Supplementary Note: Sequence variants of an antibody Fv directed at ribosomal protein uL18

The target is the large ribosomal subunit protein uL18 from Lachnoclostridium phytofermentans, possibly as a single domain. The binder is an antibody Fv made of a VH and a VL chain. All structures and outcomes here are computed: they report how a structure prediction model sees the interface, not what a laboratory has measured.

Target sequence: MVKKVNKSEVRIKKHNRIRNRFSGTPTRPRLAVFRSNNHMYAQIIDDTVGNTLVSASTLEKGVKAELEKTNDVAAAAMLGTVIAKKALEKGITTVVFDRGGFIYQGKVQALAEAAREAGLNF
Starting design: VH: QVQLVESGGGVVQPGRSLRLSCASSGFTLRKYQIHWVRQPPGKGLEWVAFITPVLDEKYYSDSVKGRFTISRDNSKNTVYLQMNSLRAEDTALYYCARLVKYEGGGGGLDYWGQGTLVTVSS VL: EIVLTQSPSSLSASVQDRVTITCRASQVISDALAWFQQKPGKAPKLLIYAASNLQSGVPSRFRGSGSGTDFTLTISSLQPEDFATYYCQQNLFLPWTFGGGTKVDIK

The predicted pose of the binder on its target:
Amino acid sequence: MVKKVNKSEVRIKKHNRIRNRFSGTPTRPRLAVFRSNNHMYAQIIDDTVGNTLVSASTLEKGVKAELEKTNDVAAAAMLGTVIAKKALEKGITTVVFDRGGFIYQGKVQALAEAAREAGLNF
Amino acid sequence: QVQLVESGGGVVQPGRSLRLSCASSGFTLRKYQIHWVRQPPGKGLEWVAFITPVLDEKYYSDSVKGRFTISRDNSKNTVYLQMNSLRAEDTALYYCARLVKYEGGGGGLDYWGQGTLVTVSS
Amino acid sequence: EIVLTQSPSSLSASVQDRVTITCRASQVISDALAWFQQKPGKAPKLLIYAASNLQSGVPSRFRGSGSGTDFTLTISSLQPEDFATYYCQQNLFLPWTFGGGTKVDIK
Repeated sequence: MVKKVNKSEVRIKKHNRIRNRFSGTPTRPRLAVFRSNNHMYAQIIDDTVGNTLVSASTLEKGVKAELEKTNDVAAAAMLGTVIAKKALEKGITTVVFDRGGFIYQGKVQALAEAAREAGLNF
Repeated sequence: QVQLVESGGGVVQPGRSLRLSCASSGFTLRKYQIHWVRQPPGKGLEWVAFITPVLDEKYYSDSVKGRFTISRDNSKNTVYLQMNSLRAEDTALYYCARLVKYEGGGGGLDYWGQGTLVTVSS
Repeated sequence: EIVLTQSPSSLSASVQDRVTITCRASQVISDALAWFQQKPGKAPKLLIYAASNLQSGVPSRFRGSGSGTDFTLTISSLQPEDFATYYCQQNLFLPWTFGGGTKVDIK
């Protein structure tokens, strides 16, 4: 019987190893990405004190109103733009991107590219 | 080869205006942040403004906010700094610089022009 | 606004000396610090970004270290072309700010 690999467990384990490397040194604020079935979420976190500095999601009325769907590539790009603008409004220009163990393509790539195009440095 | 060339500096009276140009070559201008940094004669460096890639959002130091406007014309590969209501303390060598696109987190201003001198005196 | 205090403001050194320049930030800036070299009449040249990463084309005798608030630029064996003014710059928070500079002169 071929053992089925639980992709969620593998992704969580991979993500934890990346986060451990970042938390072991003074690091820049961390742009973290995660998803639910219907929505996407982004946060910029100060790991030195455990605070979220800014956050955005496709649940927000202003974001949701601009989208046909809240979980596709276009939604990811919009979220990237929104989180970057919020960061810059608070004067935060430079982050480290935490893709949550996801491969850098599709929605994750679209979010990151839009955030950079909106002026976030990473 | 990446190149930035500033022009448009000169001697002007207080209260007058100048427009600086930053001509770019060797890279796709709309994909990069462009910053203006100035250096008064014999003094250190002061950040002035930047324009974001693609979306052209604009950010200014407090010393120039409301008086200076950064802009970009991608068809001419040029970034501008419109300087209004000039003051003696605006006297400086004005550089434009590109923020490098960086993998692995955060870049720096990797290419600078030679600068263009603005002298504000009566 | 984040103030960067460089130390010393100037120093004299001989070729092949080890030179150490410090930059202290008024608040925590993680590793979001760059080092620039500037020679008279020239634009600044990026040496180090993100506190410790050597910019392409910069000699390996330059080394950046530190994080948080305390940062160091070290030149392990000073060469004739290294006599210049050095600036640190933070790029975590707007406005981006530069240190006051450290002039390295020939002894």

Residues are numbered sequentially along each chain. In the starting design, VH covers a helical face of the target and the target's C-terminal tail. Its CDR-H2 residues T52, P53, V54 and L55 rest against target E117, A118 and G119, while E57 forms a salt bridge with target K85 and Y59 lies against target L88. In CDR-H3, L99 contacts target N121, and the backbones of G105 and G107 hydrogen-bond to target R28 and N121. VL covers the target's loops: S30 and D31 meet T27 and R28, and N91, L92, F93, L94 and W96 line the stretch from G91 to T94. Each variant below is built on the running best and compared with it.

1. The first variant carries VH V54->A/L99->M/G105->D/G107->I. V54 contacts target E117, L99 contacts target N121, and the two glycines supply backbone hydrogen bonds to target R28 and N121. Predicted binding is strongly reduced, and the starting design remains the running best. The model gives no trustworthy placement for the new side chains. An acidic D105 might be expected to suit target R28, so charge there does not explain the loss, and the four mutations are not separated.

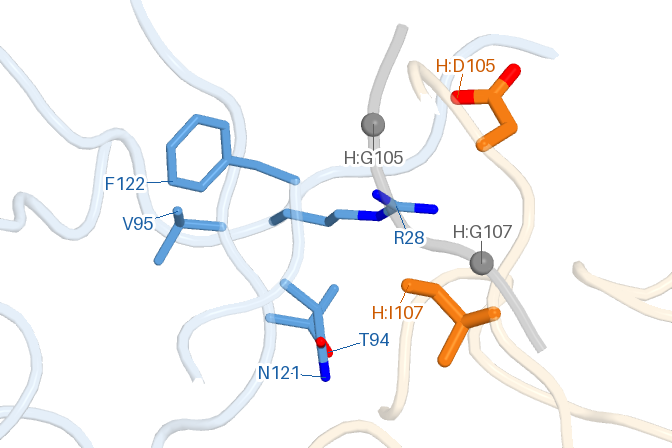
Close-up of VH G105->D and G107->I with target residues R28, T94, V95, N121 and F122; the old side chains are gray, the new ones orange and the target's residues blue. Dashes in these pictures mark polar contacts in a single prediction; a bond that most other predictions lack is treated as absent in the text.

2. This variant combines VH F50->L/L55->R/L99->R with VL S30->V. F50 only grazes target L88, L55 sits against target A118, L99 against target N121, and VL S30 contacts target T27 and R28, with a side-chain hydrogen bond to the T27 backbone. The set is predicted to weaken binding by a wide margin and is not carried forward. No new contacts can be read with confidence. A plausible cost is L55->R, which puts a charge where a nonpolar side chain met alanine, but the group does not isolate it.

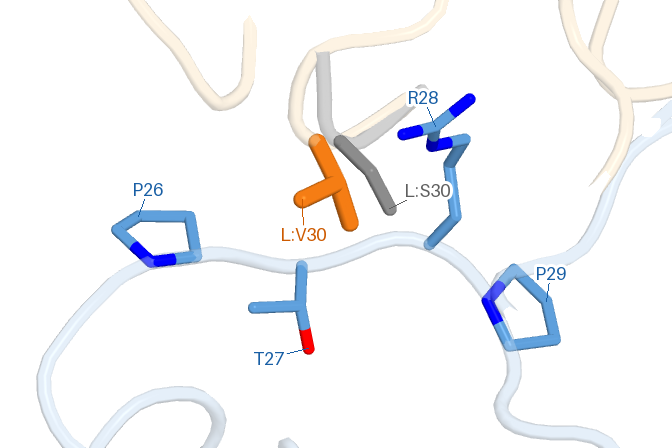
Close-up of VL S30->V, laid onto the earlier design's pose, with target residues P26, T27, R28 and P29.

3. Two mutations are made here, VH V54->I and VL L94->W. V54 touches target E117; L94 lies against target G91 and T93 and pairs backbone to backbone with G91. Predicted affinity decreases sharply, so the running best stands. The modelled interface is too uncertain to assign contacts to I54 or W94. Tryptophan is much larger than leucine and may not fit beside G91, though the pair is not tested separately.

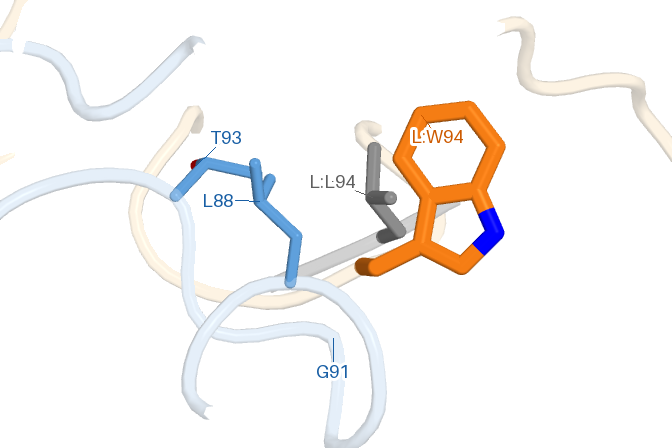
Close-up of VL L94->W, laid onto the earlier design's pose, with target residues L88, G91 and T93.

4. The next variant joins VH F50->P/V54->M/G107->N with VL N91->M. F50 has marginal contact with target L88, V54 touches target E117, and the backbones of G107 and VL N91 hydrogen-bond to target N121 and to target T93 and T94, respectively. Predicted binding is much weaker, and the running best is kept. Whether the backbone bonds survive cannot be judged, because the pose is unreliable. Proline at position 50 may restrict the CDR-H2 backbone, but any of the four could be responsible.

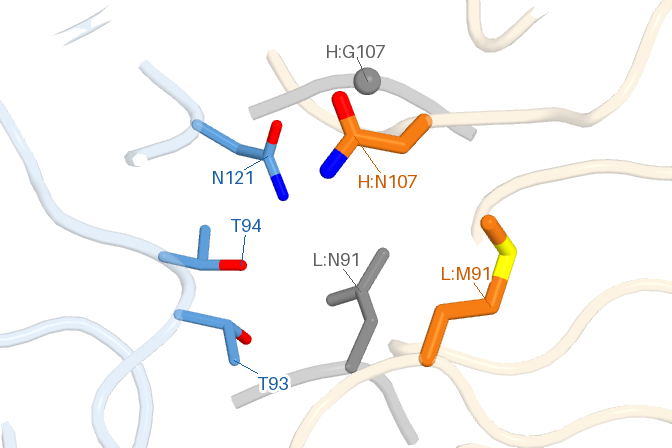
Close-up of VL N91->M and VH G107->N with target residues T93, T94 and N121.

5. VH E57->D/K58->Q alters two neighbors in CDR-H2. E57 contacts target K85 and forms a salt bridge with it; K58 has no lasting contact with the target. Predicted binding is improved, and this variant becomes the running best. D57, one carbon shorter, keeps the salt bridge with K85 but loses the broader side-chain contact, and Q58 still makes no lasting contact. The contacts do not explain the gain, nor show which mutation brings it.

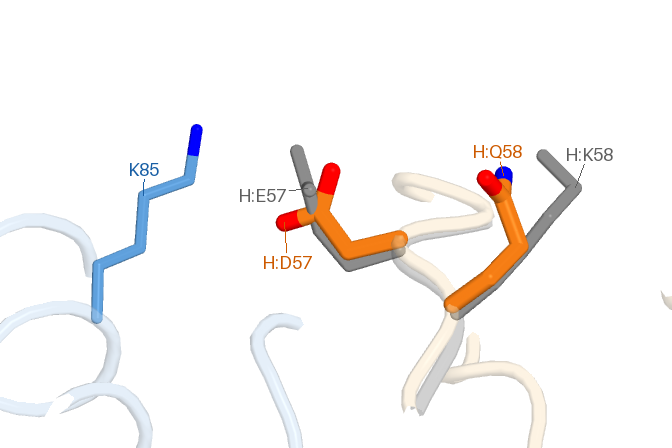
Close-up of VH E57->D and K58->Q with target residue K85.

6. VH P53->K/V54->K is combined with VL A50->Q/W96->Y. P53 and V54 both touch target E117, VL A50 makes only slight contact with target R28, and W96 contacts target T93 and hydrogen-bonds to it. The combination is predicted to weaken binding severely and is dropped. Its pose cannot be trusted at any of the four positions. Lysines near acidic E117 look favorable on charge alone, so the smaller ring of Y96 is one possible cost, though not an isolated one.

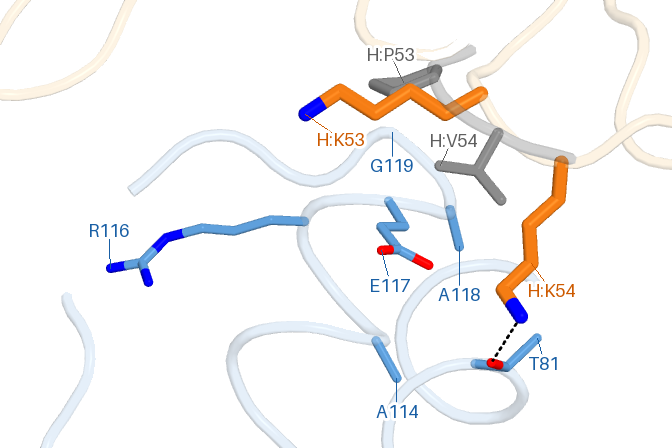
Close-up of VH P53->K and V54->K with target residues T81, A114, R116, E117, A118 and G119.

7. A single mutation, VL A50->L, enlarges a CDR-L2 side chain that has only slight contact with target R28. Predicted binding is unchanged, and the running best stays as it was. L50 does reach R28 more fully. Since R28 is charged, extra nonpolar contact there may be worth little.

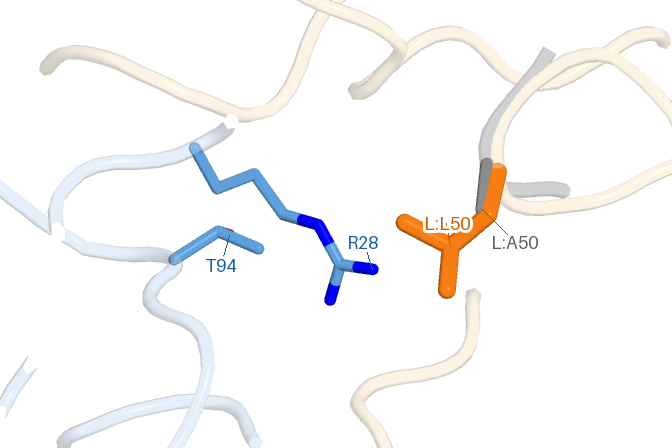
Close-up of VL A50->L with target residues R28 and T94.

8. VL L94->P is tested alone. In the running best, L94 lies against target G91 and T93 and pairs with G91 through its backbone. The prediction is a large loss of affinity, and the mutation is not kept. The model offers no dependable pose for P94. Proline constrains the backbone and limits its hydrogen bonding, which probably disturbs the pairing with G91.

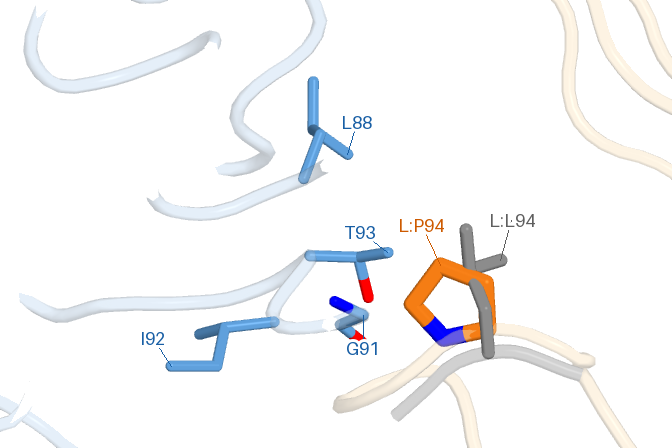
Close-up of VL L94->P, laid onto the earlier design's pose, with target residues L88, G91, I92 and T93.

9. VH G106->L, again a single mutation, adds a side chain to a CDR-H3 glycine that only skims target R28, N121 and F122. Predicted affinity decreases greatly, leaving the running best in place. Yet L106 is modelled in clear contact with target T94 and N121. The listed contacts therefore do not explain the loss; the added bulk may strain the loop.

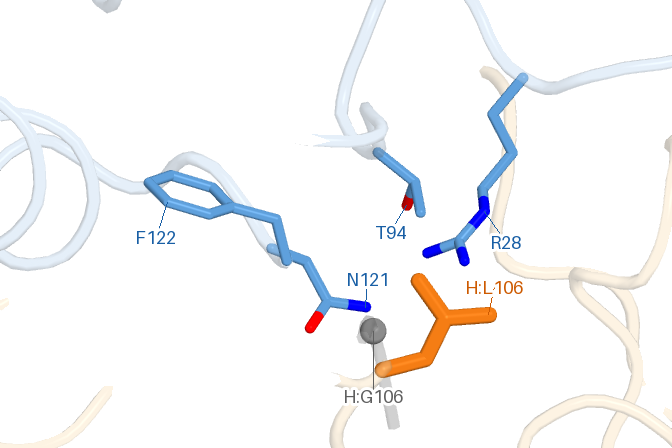
Close-up of VH G106->L with target residues R28, T94, N121 and F122.

10. One position along, VH G107->P replaces the glycine whose backbone hydrogen-bonds to target N121. This variant is predicted to strengthen binding and becomes the running best. The hydrogen bond is no longer listed, but P107 now rests against target T94 and N121. The gain belongs to this mutation alone, and the ring's added nonpolar surface probably outweighs the lost bond.

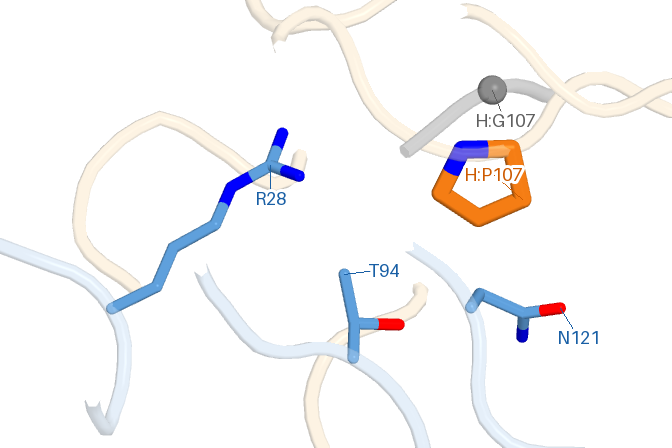
Close-up of VH G107->P with target residues R28, T94 and N121.

11. VH K101->W changes a CDR-H3 residue that has no lasting contact with the target. Predicted binding is far weaker, and the running best is retained. W101 cannot be placed reliably, so there are no new contacts to interpret. With no other mutation present, the loss traces to tryptophan here, perhaps because of its size.

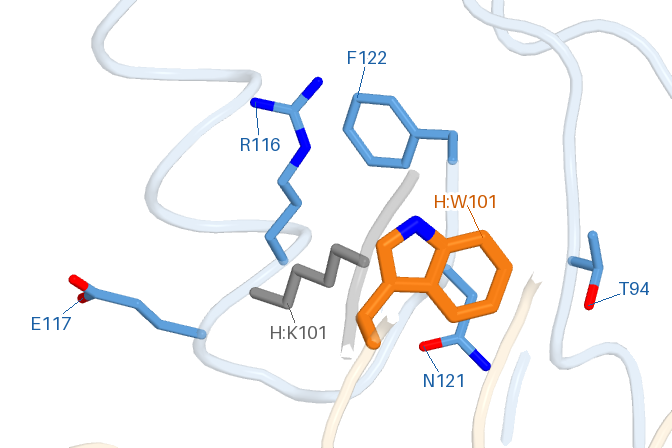
Close-up of VH K101->W with target residues T94, R116, E117, N121 and F122.

12. This variant carries VH V54->K/K101->I and VL S30->A/F93->Y. V54 touches target E117, K101 makes no lasting contact, S30 lies against target T27 and R28, and F93 against target I92. Predicted binding is stronger, and all four mutations enter the running best. K54 adds a salt bridge with E117 to the existing contact, and I101 now meets target N121 and F122; A30 and Y93 keep their predecessors' contacts. The opposite charges of K54 and E117 offer a likely reason, but the four contributions are not separated.

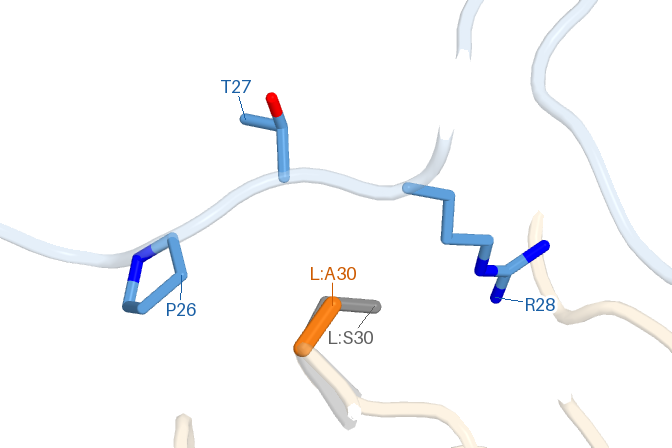
Close-up of VL S30->A with target residues P26, T27 and R28.

13. VL N91->D is made alone, at a residue whose backbone hydrogen-bonds to target T93 and T94. Predicted binding is unchanged, so the running best is not replaced. D91 keeps the same backbone bonds. That fits a position where the backbone matters more than the side chain.

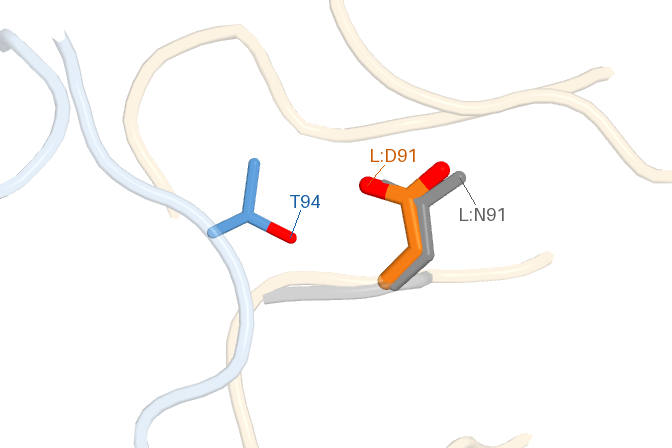
Close-up of VL N91->D with target residue T94.

14. Here VH T52->S/Y59->K is joined to VL L94->S/W96->H. T52 contacts target A118 and G119, Y59 contacts target L88, L94 holds target G91 and T93, and W96 both touches and hydrogen-bonds to T93. Predicted affinity falls steeply, and none of the four is adopted. The resulting interface is not modelled with any confidence. Several nonpolar or aromatic surfaces shrink together, a probable cause that cannot be assigned to one residue.

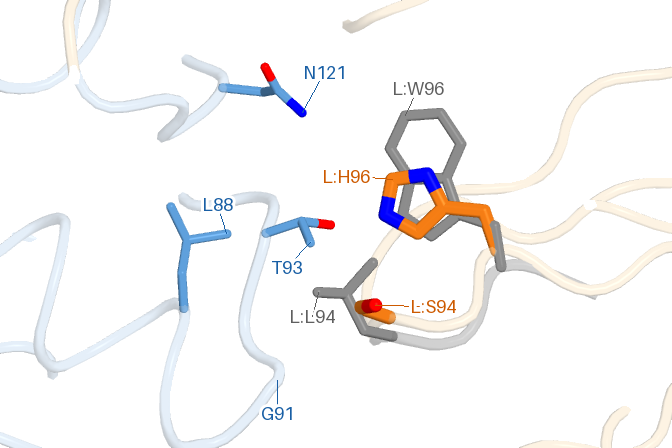
Close-up of VL L94->S and W96->H, laid onto the earlier design's pose, with target residues L88, G91, T93 and N121.

15. VL L94->R, on its own, replaces the leucine that contacts target G91 and T93 and pairs with the G91 backbone. Predicted binding is reduced, plainly rather than drastically, and the running best remains. R94 retains all those contacts and adds a side-chain hydrogen bond to the backbone of target L88. The contact list does not account for the loss; the cost of burying a charge is one possibility.

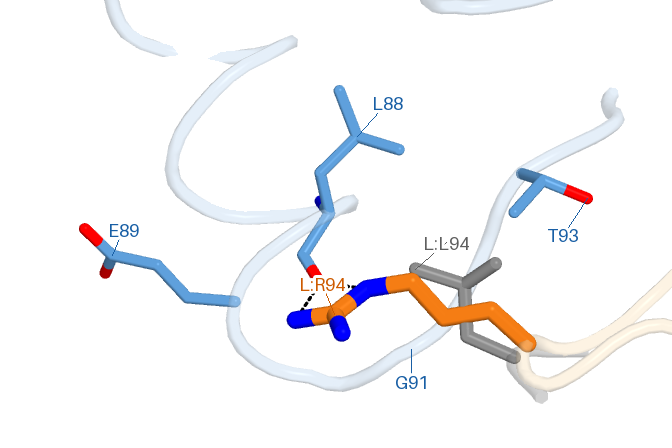
Close-up of VL L94->R with target residues L88, E89, G91 and T93.

16. VH K54->S/L55->W/I101->F is combined with VL A30->F. K54 holds target E117 by a salt bridge, L55 touches target A118, I101 meets target N121 and F122, and A30 lies against target T27 and R28. The result is a large predicted loss of binding, and the running best is unchanged. S54 keeps only a hydrogen bond to E117, while W55 spreads over E117 and A118 and F101 retains its neighbors. F30 reaches target P26, T27, R28, P29 and T48, but VH T52 loses its contact with target G119. Losing the charge pair at E117 may matter, though the group leaves this open.

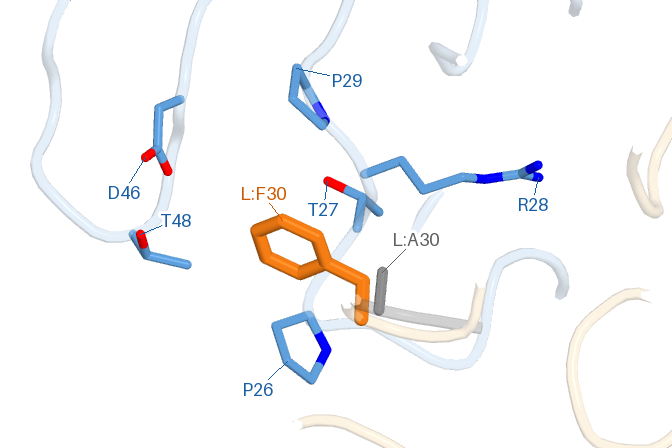
Close-up of VL A30->F with target residues P26, T27, R28, P29, D46 and T48.

17. VH K54->Y/L55->G/D57->E is paired with VL A30->S. K54 and D57 form salt bridges with target E117 and K85, L55 contacts target A118, and A30 sits by target T27 and R28. This variant is predicted to bind much more weakly and is set aside. No reliable contacts emerge for the replacements. Y54 lacks the positive charge facing E117 and G55 has no side chain to meet A118; either could contribute.

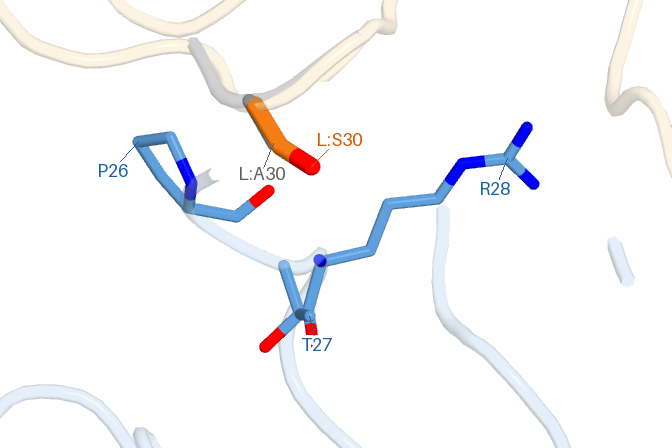
Close-up of VL A30->S, laid onto the earlier design's pose, with target residues P26, T27 and R28.

The overall best is the variant of paragraph 12. It differs from the starting design by VH V54->K/E57->D/K58->Q/K101->I/G107->P and VL S30->A/F93->Y, and its predicted affinity is far higher than that of the start. VH Q33, never mutated, now hydrogen-bonds to the side chain or backbone of target N121 as well as to the backbone of G119.

Final design: VH: QVQLVESGGGVVQPGRSLRLSCASSGFTLRKYQIHWVRQPPGKGLEWVAFITPKLDDQYYSDSVKGRFTISRDNSKNTVYLQMNSLRAEDTALYYCARLVIYEGGGPGLDYWGQGTLVTVSS VL: EIVLTQSPSSLSASVQDRVTITCRASQVIADALAWFQQKPGKAPKLLIYAASNLQSGVPSRFRGSGSGTDFTLTISSLQPEDFATYYCQQNLYLPWTFGGGTKVDIK

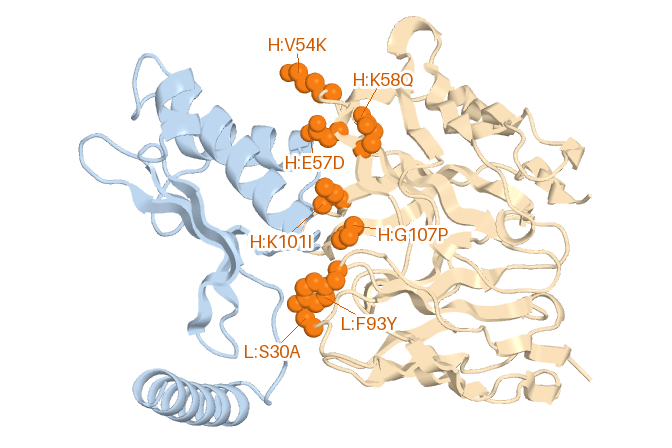
The whole final complex, with the target in pale blue, the binder in pale orange and the side chains that differ from the start as orange spheres.

What this target wants from a binder, as far as the predictions show, is a close match of charge and size. On the helical face, they favor an acid at VH 57 opposite target K85 and a lysine at VH 54 opposite target E117, although K54 gained only in one group and failed in another. Leucine at VH 55 suits target A118; arginine, tryptophan and glycine all appeared in losing groups, so the evidence is suggestive only.

At the C-terminal tail, the predictions clearly favor proline at VH 107 and disfavor leucine at VH 106 and tryptophan at VH 101. Isoleucine at VH 101 meets target N121 and F122 within a winning group.

On the loops, VL L94 is the most demanding position: proline and arginine each reduce predicted binding alone, and tryptophan and serine do so in groups. VL W96 is best left as tryptophan, since tyrosine and histidine appeared only in losing groups. VL 91 works through its backbone and accepts aspartate, while VL 50 gains nothing from leucine. A small alanine at VL 30 is compatible with the best design, though its own effect is unknown. Above all, the predictions advise against judging a mutation by added contacts alone: VH L106 and VL R94 both gained contacts and still lost.